# A minibinder for a Bursaphelenchus AD domain-containing protein

The target is an AD domain-containing protein from Bursaphelenchus, possibly just one domain of it. Its binding site combines an exposed strand edge, a neighboring hydrophobic surface and one side of a helix. All structures and binding outcomes here are computed, not measured.

Target sequence: MDINTADIHDLYQLQDQPVRVEVHKATNGQDVYGNVYTVDPDTRNLVVAQFTEAEKESPSSLTLIPAYSIKSVHKLSKNVQISTVSHGSEDLIEKIDDMLNKTGEVSSQVIEERKQKLIDHMKSTKVPFEEVEGGLKVGAVVIEPPYTKDNLVSENMVAIARIQKLLAVVLV

Starting binder, 63 residues: SLEEALERILELIESGIIKIVFDKDEEPFTLEEALRLIYMVFEPSGNEELKEAVEYYLEENFN

The predicted pose of the binder on its target:
């Protein structure tokens, strides 16, 4: 399908469909495989949802493709097994909305990154600290996961205020 | 807030959740072009805060 000349009805029919998008020599010269999330009927710009082999029920990313980069769009048959494509996916819009709105949960990776940023900052500014079972001990204050400004624990409220101020640049 | 919404959009791009294909033989996307593509992500969804943040930035800087 030539996306630039396709009828608006045909563009609408692409939604949720597993596709191969041929791109002009854009990035790594590889085609984009995934499920169509949306297409702009005016600009013909395309957004494709991509899955992983490990999780075919929920997309992991969105790839935005400007119309001038699109050479053609081909619907995929169910027999074509591609790691980024899901043939059984339903409610794609809802699943993408959920993926975009995961702001209240903090992954273990983010928690570890925050911890490492704190450690690096304290080393560079020569602030003494100790790794303890419950987090990072800085003087009389323990900074607990998920390592935000609200996770300082101490019986000494003046110490909490001092450490919050001392580490303000790196505390979330 | 607008600042929190813009920071979230940057996180989505930096983490690789939102990716943009560009033509290596052309000049890079302008910021305006990139933001208009990103707007498409939020238009079908119920995420009005992120959608409005992109709209606001475009209106203040490119119109």
């Amino acid at each position: 399908m030539d996306i630039n000349t396709a009828d608006i009805h045909d563009l609408y029919q692409l939604q949720d469909q597993p596709v191969r998008v041929e791109v002009h020599k854009a990035t790594n010269g590889q085609d984009v495989y995934g499920n169509v999330y949306t297409v702009d009927p005016d600009t013909r710009n395309l957004v494709v949802a991509q899955f992983t082999e490990a999780e075919k029920e929920s997309p992991s990313s969105l790839t935005l493709i400007p119309a001038y980069s699109i050479k053609s769009v081909h619907k995929l048959s169910k027999n074509v097994q591609i790691s980024t494509v899901s043939h059984g996916s339903e409610d794609l819009i809802e699943k993408i909305d959920d993926m975009l709105n995961k702001t209240g949960e903090v992954s273990s990776q983010v928690i570890e990154e925050r911890k490492q940023k704190l450690i690096d900052h304290m080393k560079s500014t020569k602030v003494p600290f100790e790794e303890v079972e419950g987090g990072l001990k800085v003087g009389a204050v323990v900074i607990e996961p998920p390592y935000t400004k609200d996770n300082l624990v101490s019986e000494n409220m003046v110490a909490i205020a001092r450490i919050q101020k001392l580490l303000a640049v790196v505390l979330v | 807030s607008l600042e929190e919404a813009l920071e979230r959009i940057l996180e989505l791009i930096e983490s690789g959740i939102i990716k943009i294909v560009f033509d290596k033989d052309e000049e890079p996307f302008t910021l305006e072009e990139a933001l208009r593509l990103i707007y498409m992500v939020f238009e079908p969804s119920g995420n009005e805060e992120l959608k409005e943040a992109v709209e606001y930035y475009l209106e203040e800087n490119f119109n």

Binder residues 17 to 21 pair their backbone with target Leu62 and Leu64. The binder's helix 2 lies across target Tyr37 to Val47 and Leu64, while its helix 1 meets target Leu100. Each mutant is built on and compared with the reference, the best design up to that point.

## Helix 1 and the loop after the strand

With Glu7Arg, the binder is predicted to grip the target about as tightly as the reference does. Neither side chain makes lasting contact from this helix 1 position, which probably explains why reversing the charge matters little. The mutation is not kept.

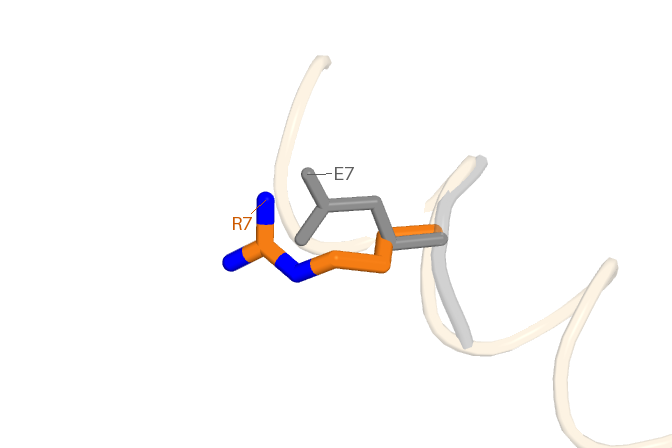
Glu7Arg, with no target residue near enough to draw; close-ups show old side chains in gray, new ones in orange and target residues in blue. Dashes in these pictures mark polar contacts in a single prediction; the description keeps to bonds found in a majority of the models.

Glu11Ser appears inconsequential for predicted binding. One helical turn further along, neither glutamate nor serine engages the target consistently. The reference stays.

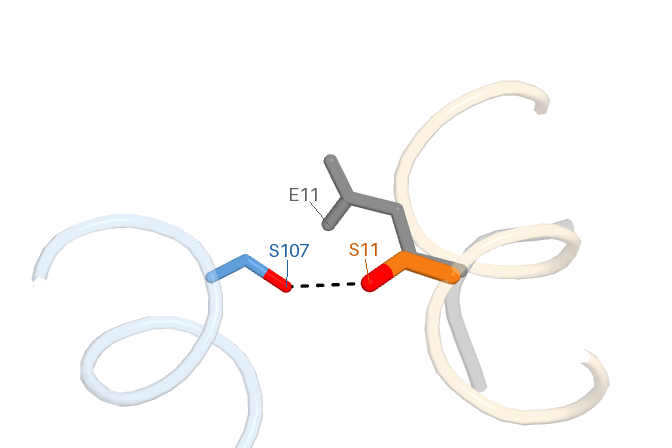
Glu11Ser, shown with target Ser107.

The Val21Gln mutant is modelled as about as good a binder as the reference. Just past the binder's strand, both residues form a backbone hydrogen bond with target Leu64 and rest against target Ile65. Glutamine's methylene groups can apparently stand in for valine here. The reference is unchanged.

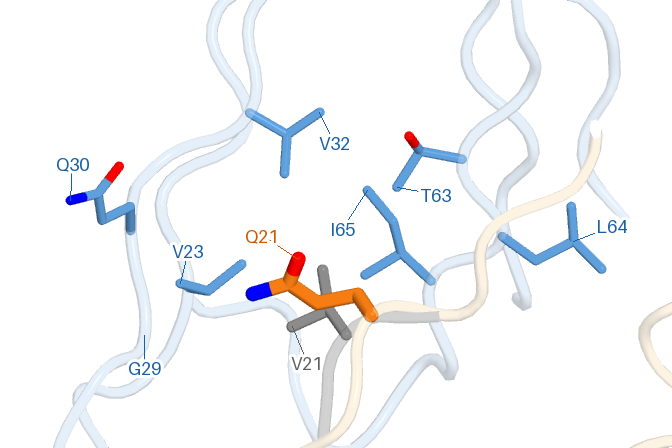
Val21Gln among target Val23, Val32, Thr63, Leu64 and Ile65.

The Val21Gln + Phe29Val mutant is predicted to bind the target better. In the binder's loop, Phe29 lies against target Pro66 and Tyr68, which valine only grazes. Further back along that loop, binder Asp23 gains a hydrogen bond to target Ser69, and binder Lys24 and Asp25 engage target Lys25. Removing the ring may let the loop settle differently. Since Val21Gln is neutral alone, the gain points to Phe29Val or to the pairing. This mutant becomes the reference.

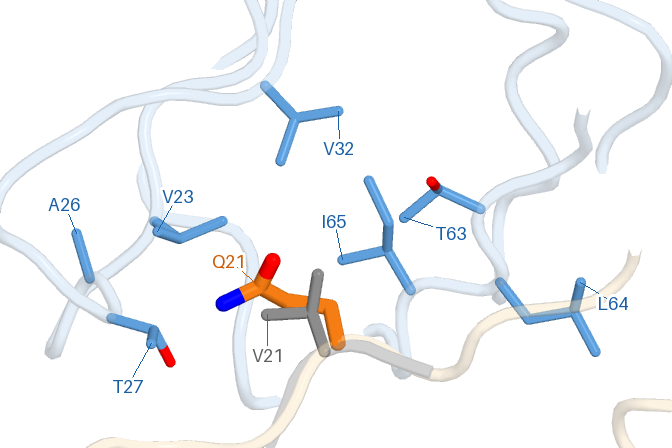
Val21Gln in the double mutant, with target Val23, Ala26, Thr27, Val32, Leu64 and Ile65.

## Helix 2 and its surroundings

Leu12Tyr + Glu33Ser + Val41Ala likely makes a far poorer binder than the reference. The mutant cannot be placed reliably on the target, so its contacts are unknown. In the reference, binder Leu12 touches target Leu100, Glu33 hydrogen-bonds to target Tyr68, and Val41 nestles among target Leu62, Leu64 and Leu100. Shortening both helix 2 side chains could remove a polar anchor and leave a cavity, but no mutation is isolated. None is kept.

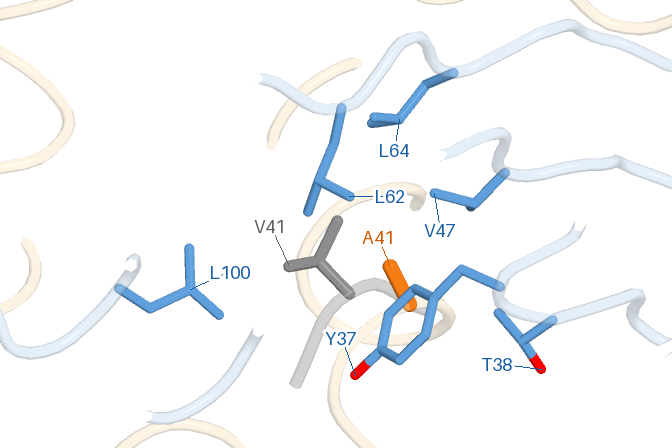
Val41Ala laid onto the earlier design's pose, with target Tyr37, Val47, Leu62, Leu64 and Leu100.

Phe42Met seems to hurt binding in the prediction. The binder's phenylalanine sits against target Leu100, whereas methionine hardly reaches it. A broad, rigid ring probably covers this leucine better than a flexible chain does. Phe42 stays.

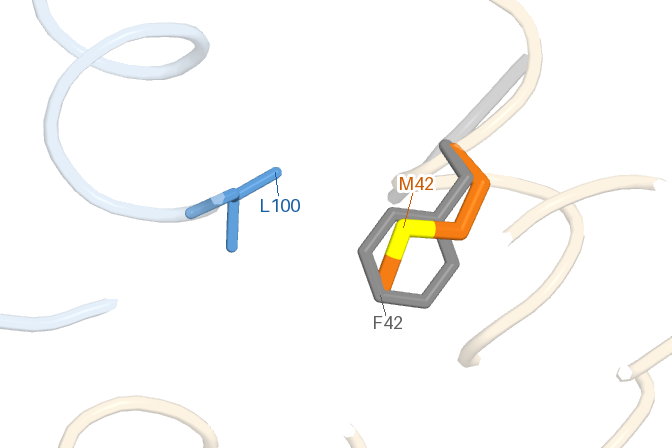
Phe42Met beside target Leu100.

With Ser45Tyr, the binder is expected to hold the target more loosely than the reference does. In the loop after helix 2, serine lies against target Asp97, while tyrosine meets target Ile93 instead. The binder's distant Lys24 and Glu26 also lose interactions with target Lys25, so the bulky ring may shift the pose. Ser45 stays.

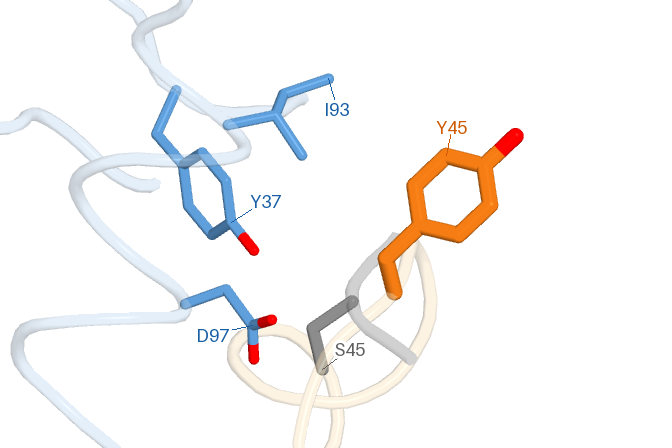
Ser45Tyr with target Tyr37, Ile93 and Asp97.

## The strand and the helices flanking it

Arg8Phe + Lys19Ser appears detrimental to predicted binding. Binder Arg8, in helix 1, hydrogen-bonds to the backbone of target Leu100 and Lys102; phenylalanine cannot, and simply touches target Gly104. On the binder's strand, serine preserves the backbone pairing but loses Lys19's hydrogen bonds to target Gln50 and Ser61. Either loss of a long donor could be responsible, and both mutations are dropped.

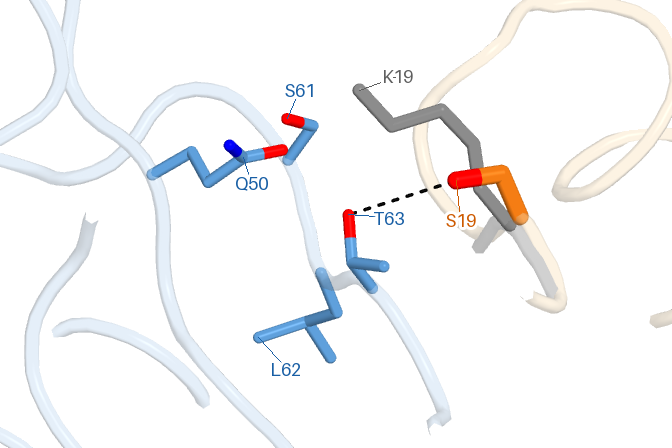
Lys19Ser with target Gln50, Ser61, Leu62 and Thr63.

The Leu12Phe mutant is computed to be about as good a binder as the reference. Both hydrophobic side chains meet target Leu100, so there seems to be room for a ring, though the extra bulk brings no net gain. The reference stays.

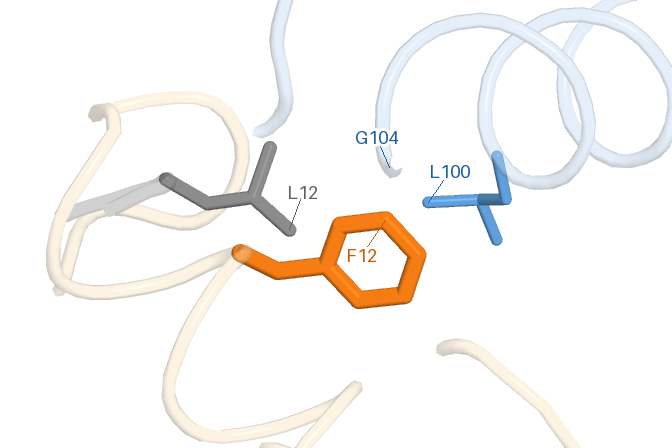
Leu12Phe beside target Leu100 and Gly104.

The Lys19Arg + Asp23Ile + Met40Val mutant is predicted to bind the target worse. Arginine keeps the charge but bonds to target Gln109 in place of Gln50 and Ser61. Isoleucine in the binder's loop touches target Thr27, Tyr68 and Ser69, bonding to the last through its backbone. In helix 2, Met40 spreads across target Val39, Asp40, Asn45, Leu46 and Val47, of which valine retains only Asp40 and Val47. Lost coverage and redirected hydrogen bonds are both plausible causes. The set is dropped.

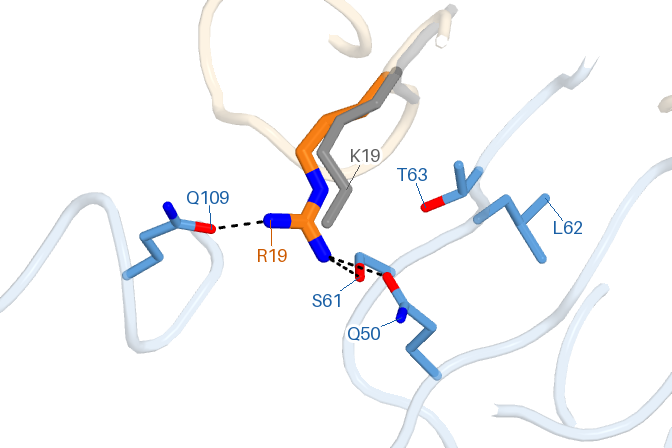
Lys19Arg with target Gln50, Ser61, Leu62, Thr63 and Gln109.

Ile17Leu + Glu33Met + Leu37Phe likely gives a much poorer binder than the reference. Leucine keeps binder Ile17's contacts with target Leu62 and Met99. Methionine gives up the hydrogen bond to target Tyr68 and touches target Pro66 instead. Phenylalanine adds target Ile65 to binder Leu37's contacts with target Asn45, Leu64 and Pro66, yet binder Lys19 loses its side-chain hydrogen bonds. Crowding under helix 2 or the missing Tyr68 bond could explain the drop. Nothing is carried forward.

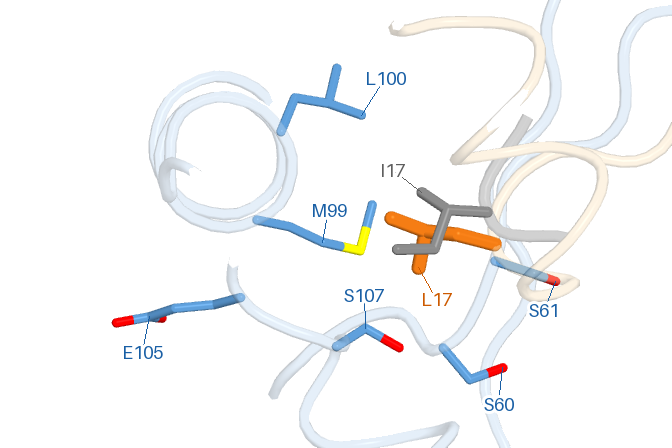
Ile17Leu with target Ser60, Ser61, Met99, Leu100, Glu105 and Ser107.

Ser15Leu + Met40Lys seems to hurt modelled binding. Binder position 15 has no persistent partner as either residue. Lysine forms a salt bridge with target Asp40 but abandons the rest of methionine's patch. As with valine, this suggests that broad coverage matters here, although neither substitution is tested alone. The reference stays.

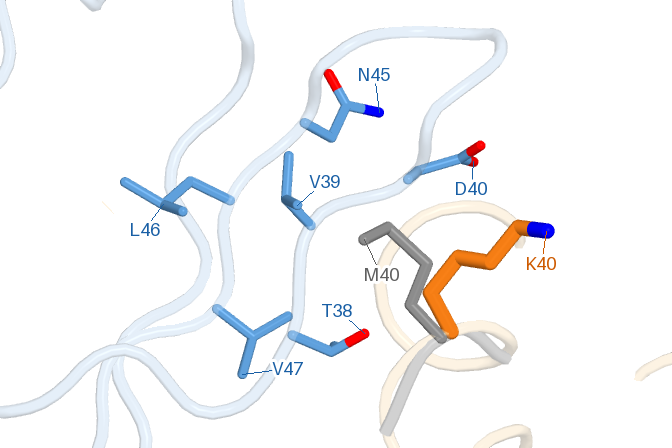
Met40Lys with target Thr38, Val39, Asp40, Asn45, Leu46 and Val47.

## The loops at either end of the strand

With Glu26Gly, the binder is predicted to grip the target more tightly than the reference does. The binder gives up Glu26's salt bridge to target Lys25, and its loop contacts rearrange. Binder Gln21 now touches target Val23 and bonds to the backbone of target Lys25, while the backbone of binder Phe22 takes over from Asp23 in bonding to target Ser69. Glycine's conformational freedom may be worth more than an exposed ion pair. This mutant becomes the reference.

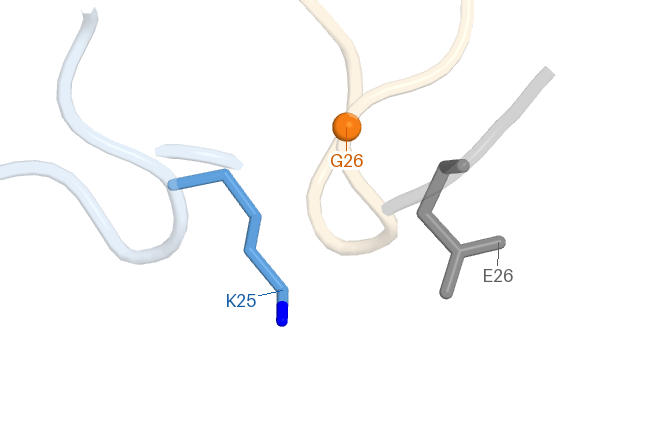
Glu26Gly beside target Lys25.

Ile17Val appears inconsequential for computed binding. Just before the binder's strand, valine retains the backbone bond to target Leu62 and the contact with target Met99, so the extra methyl group seems dispensable. Ile17 stays.

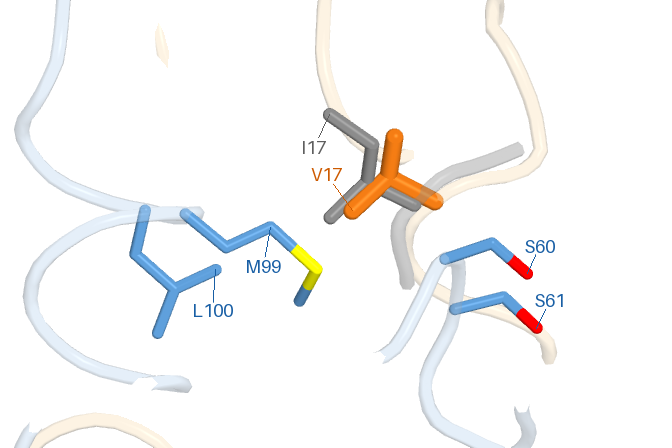
Ile17Val with target Ser60, Ser61, Met99 and Leu100.

## Across the strand, loop and helices

The Lys19Tyr + Asp25Glu + Leu37Ala mutant is predicted to be a far worse binder than the reference. Tyrosine keeps the strand pairing but not the bonds to target Gln50 and Ser61. Binder position 25 only skims the target either way. Alanine still touches target Leu64 but loses Asn45 and Pro66, and binder Ile18 also parts from target Leu64. A hollowed hydrophobic center may compound the polar loss. The set is dropped.

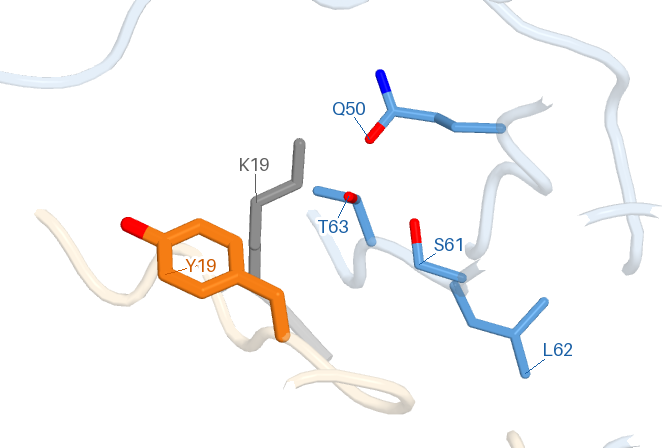
Lys19Tyr with target Gln50, Ser61, Leu62 and Thr63.

The Lys19Leu + Gly26Asp + Glu33Phe mutant is expected to bind the target much worse. Leucine cannot hydrogen-bond to target Gln50 or Ser61, and phenylalanine lies against target Pro66 and Tyr68 without glutamate's hydrogen bond. Aspartate finds no lasting partner, and binder Gln21 loses its contacts with target Val23 and Lys25. Any of the three could contribute, and none is kept.

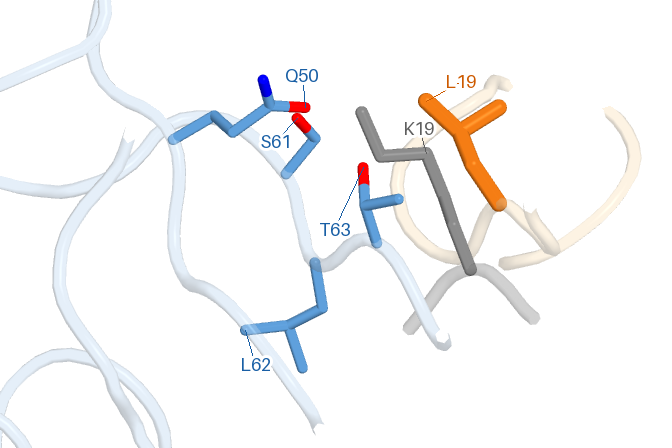
Lys19Leu with target Gln50, Ser61, Leu62 and Thr63.

Glu11Ser + Leu12Tyr + Phe22Pro likely makes a better binder than the reference. Serine remains out of steady reach of the target, and proline keeps the backbone bond to target Ser69 while perhaps stiffening the loop. Tyrosine covers target Leu100, Thr103 and Gly104 and hydrogen-bonds to the backbone of Leu100. That bond is unavailable to leucine or phenylalanine and may help, though the mutations are not separated. The earlier Leu12Tyr mutant's poor prediction therefore more plausibly reflects Glu33Ser or Val41Ala. All three mutations are kept.

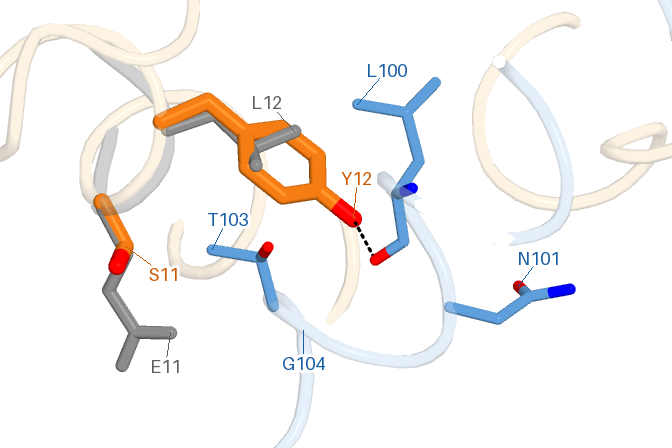
Leu12Tyr and Glu11Ser, with the old binder laid onto the new pose beside target Leu100, Asn101, Thr103 and Gly104.

## The resulting complex

This last mutant is the best overall, carrying Glu11Ser + Leu12Tyr + Val21Gln + Phe22Pro + Glu26Gly + Phe29Val. It is predicted to bind far better than the starting design, with a confidently modelled interface.

Final binder: SLEEALERILSYIESGIIKIQPDKDGEPVTLEEALRLIYMVFEPSGNEELKEAVEYYLEENFN

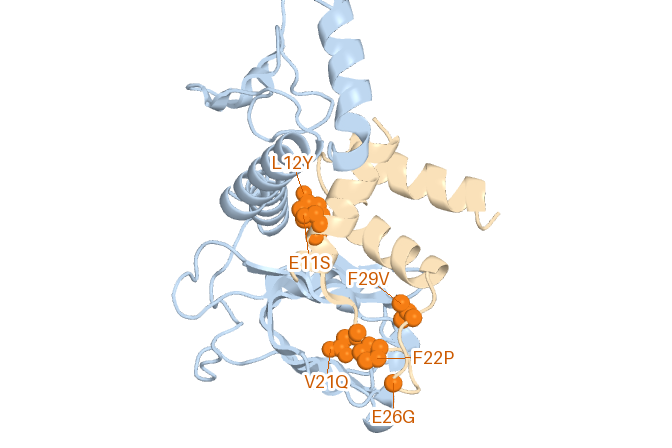
The final complex, with the target in pale blue, the binder in pale orange and side chains that differ from the start as orange spheres.

## What the target wants

The predictions favor a binder strand paired with target Leu62 and Leu64, with hydrophobic Ile18, Ile20, Leu37 and Val41 gathered around Leu64. They also favor a long, uncharged Met40 across the patch at target Val47, an aromatic Phe42 against target Leu100, and a small Ser45 by target Asp97. The preferred polar anchors are binder Lys19, for target Gln50 and Ser61, and binder Glu33, for target Tyr68. Evidence for positions 19, 33, 37, 40 and 41 comes only from combined mutations.

Predicted gains accompany smaller side chains at binder positions 26 and 29, and the combination containing Tyr12 and Pro22. Positions 7, 11, 17 and 21 tolerate the single changes tried. The models argue against resizing Leu37, adding bulk at position 45, replacing the polar anchors, or trading Met40's broad contact for a salt bridge.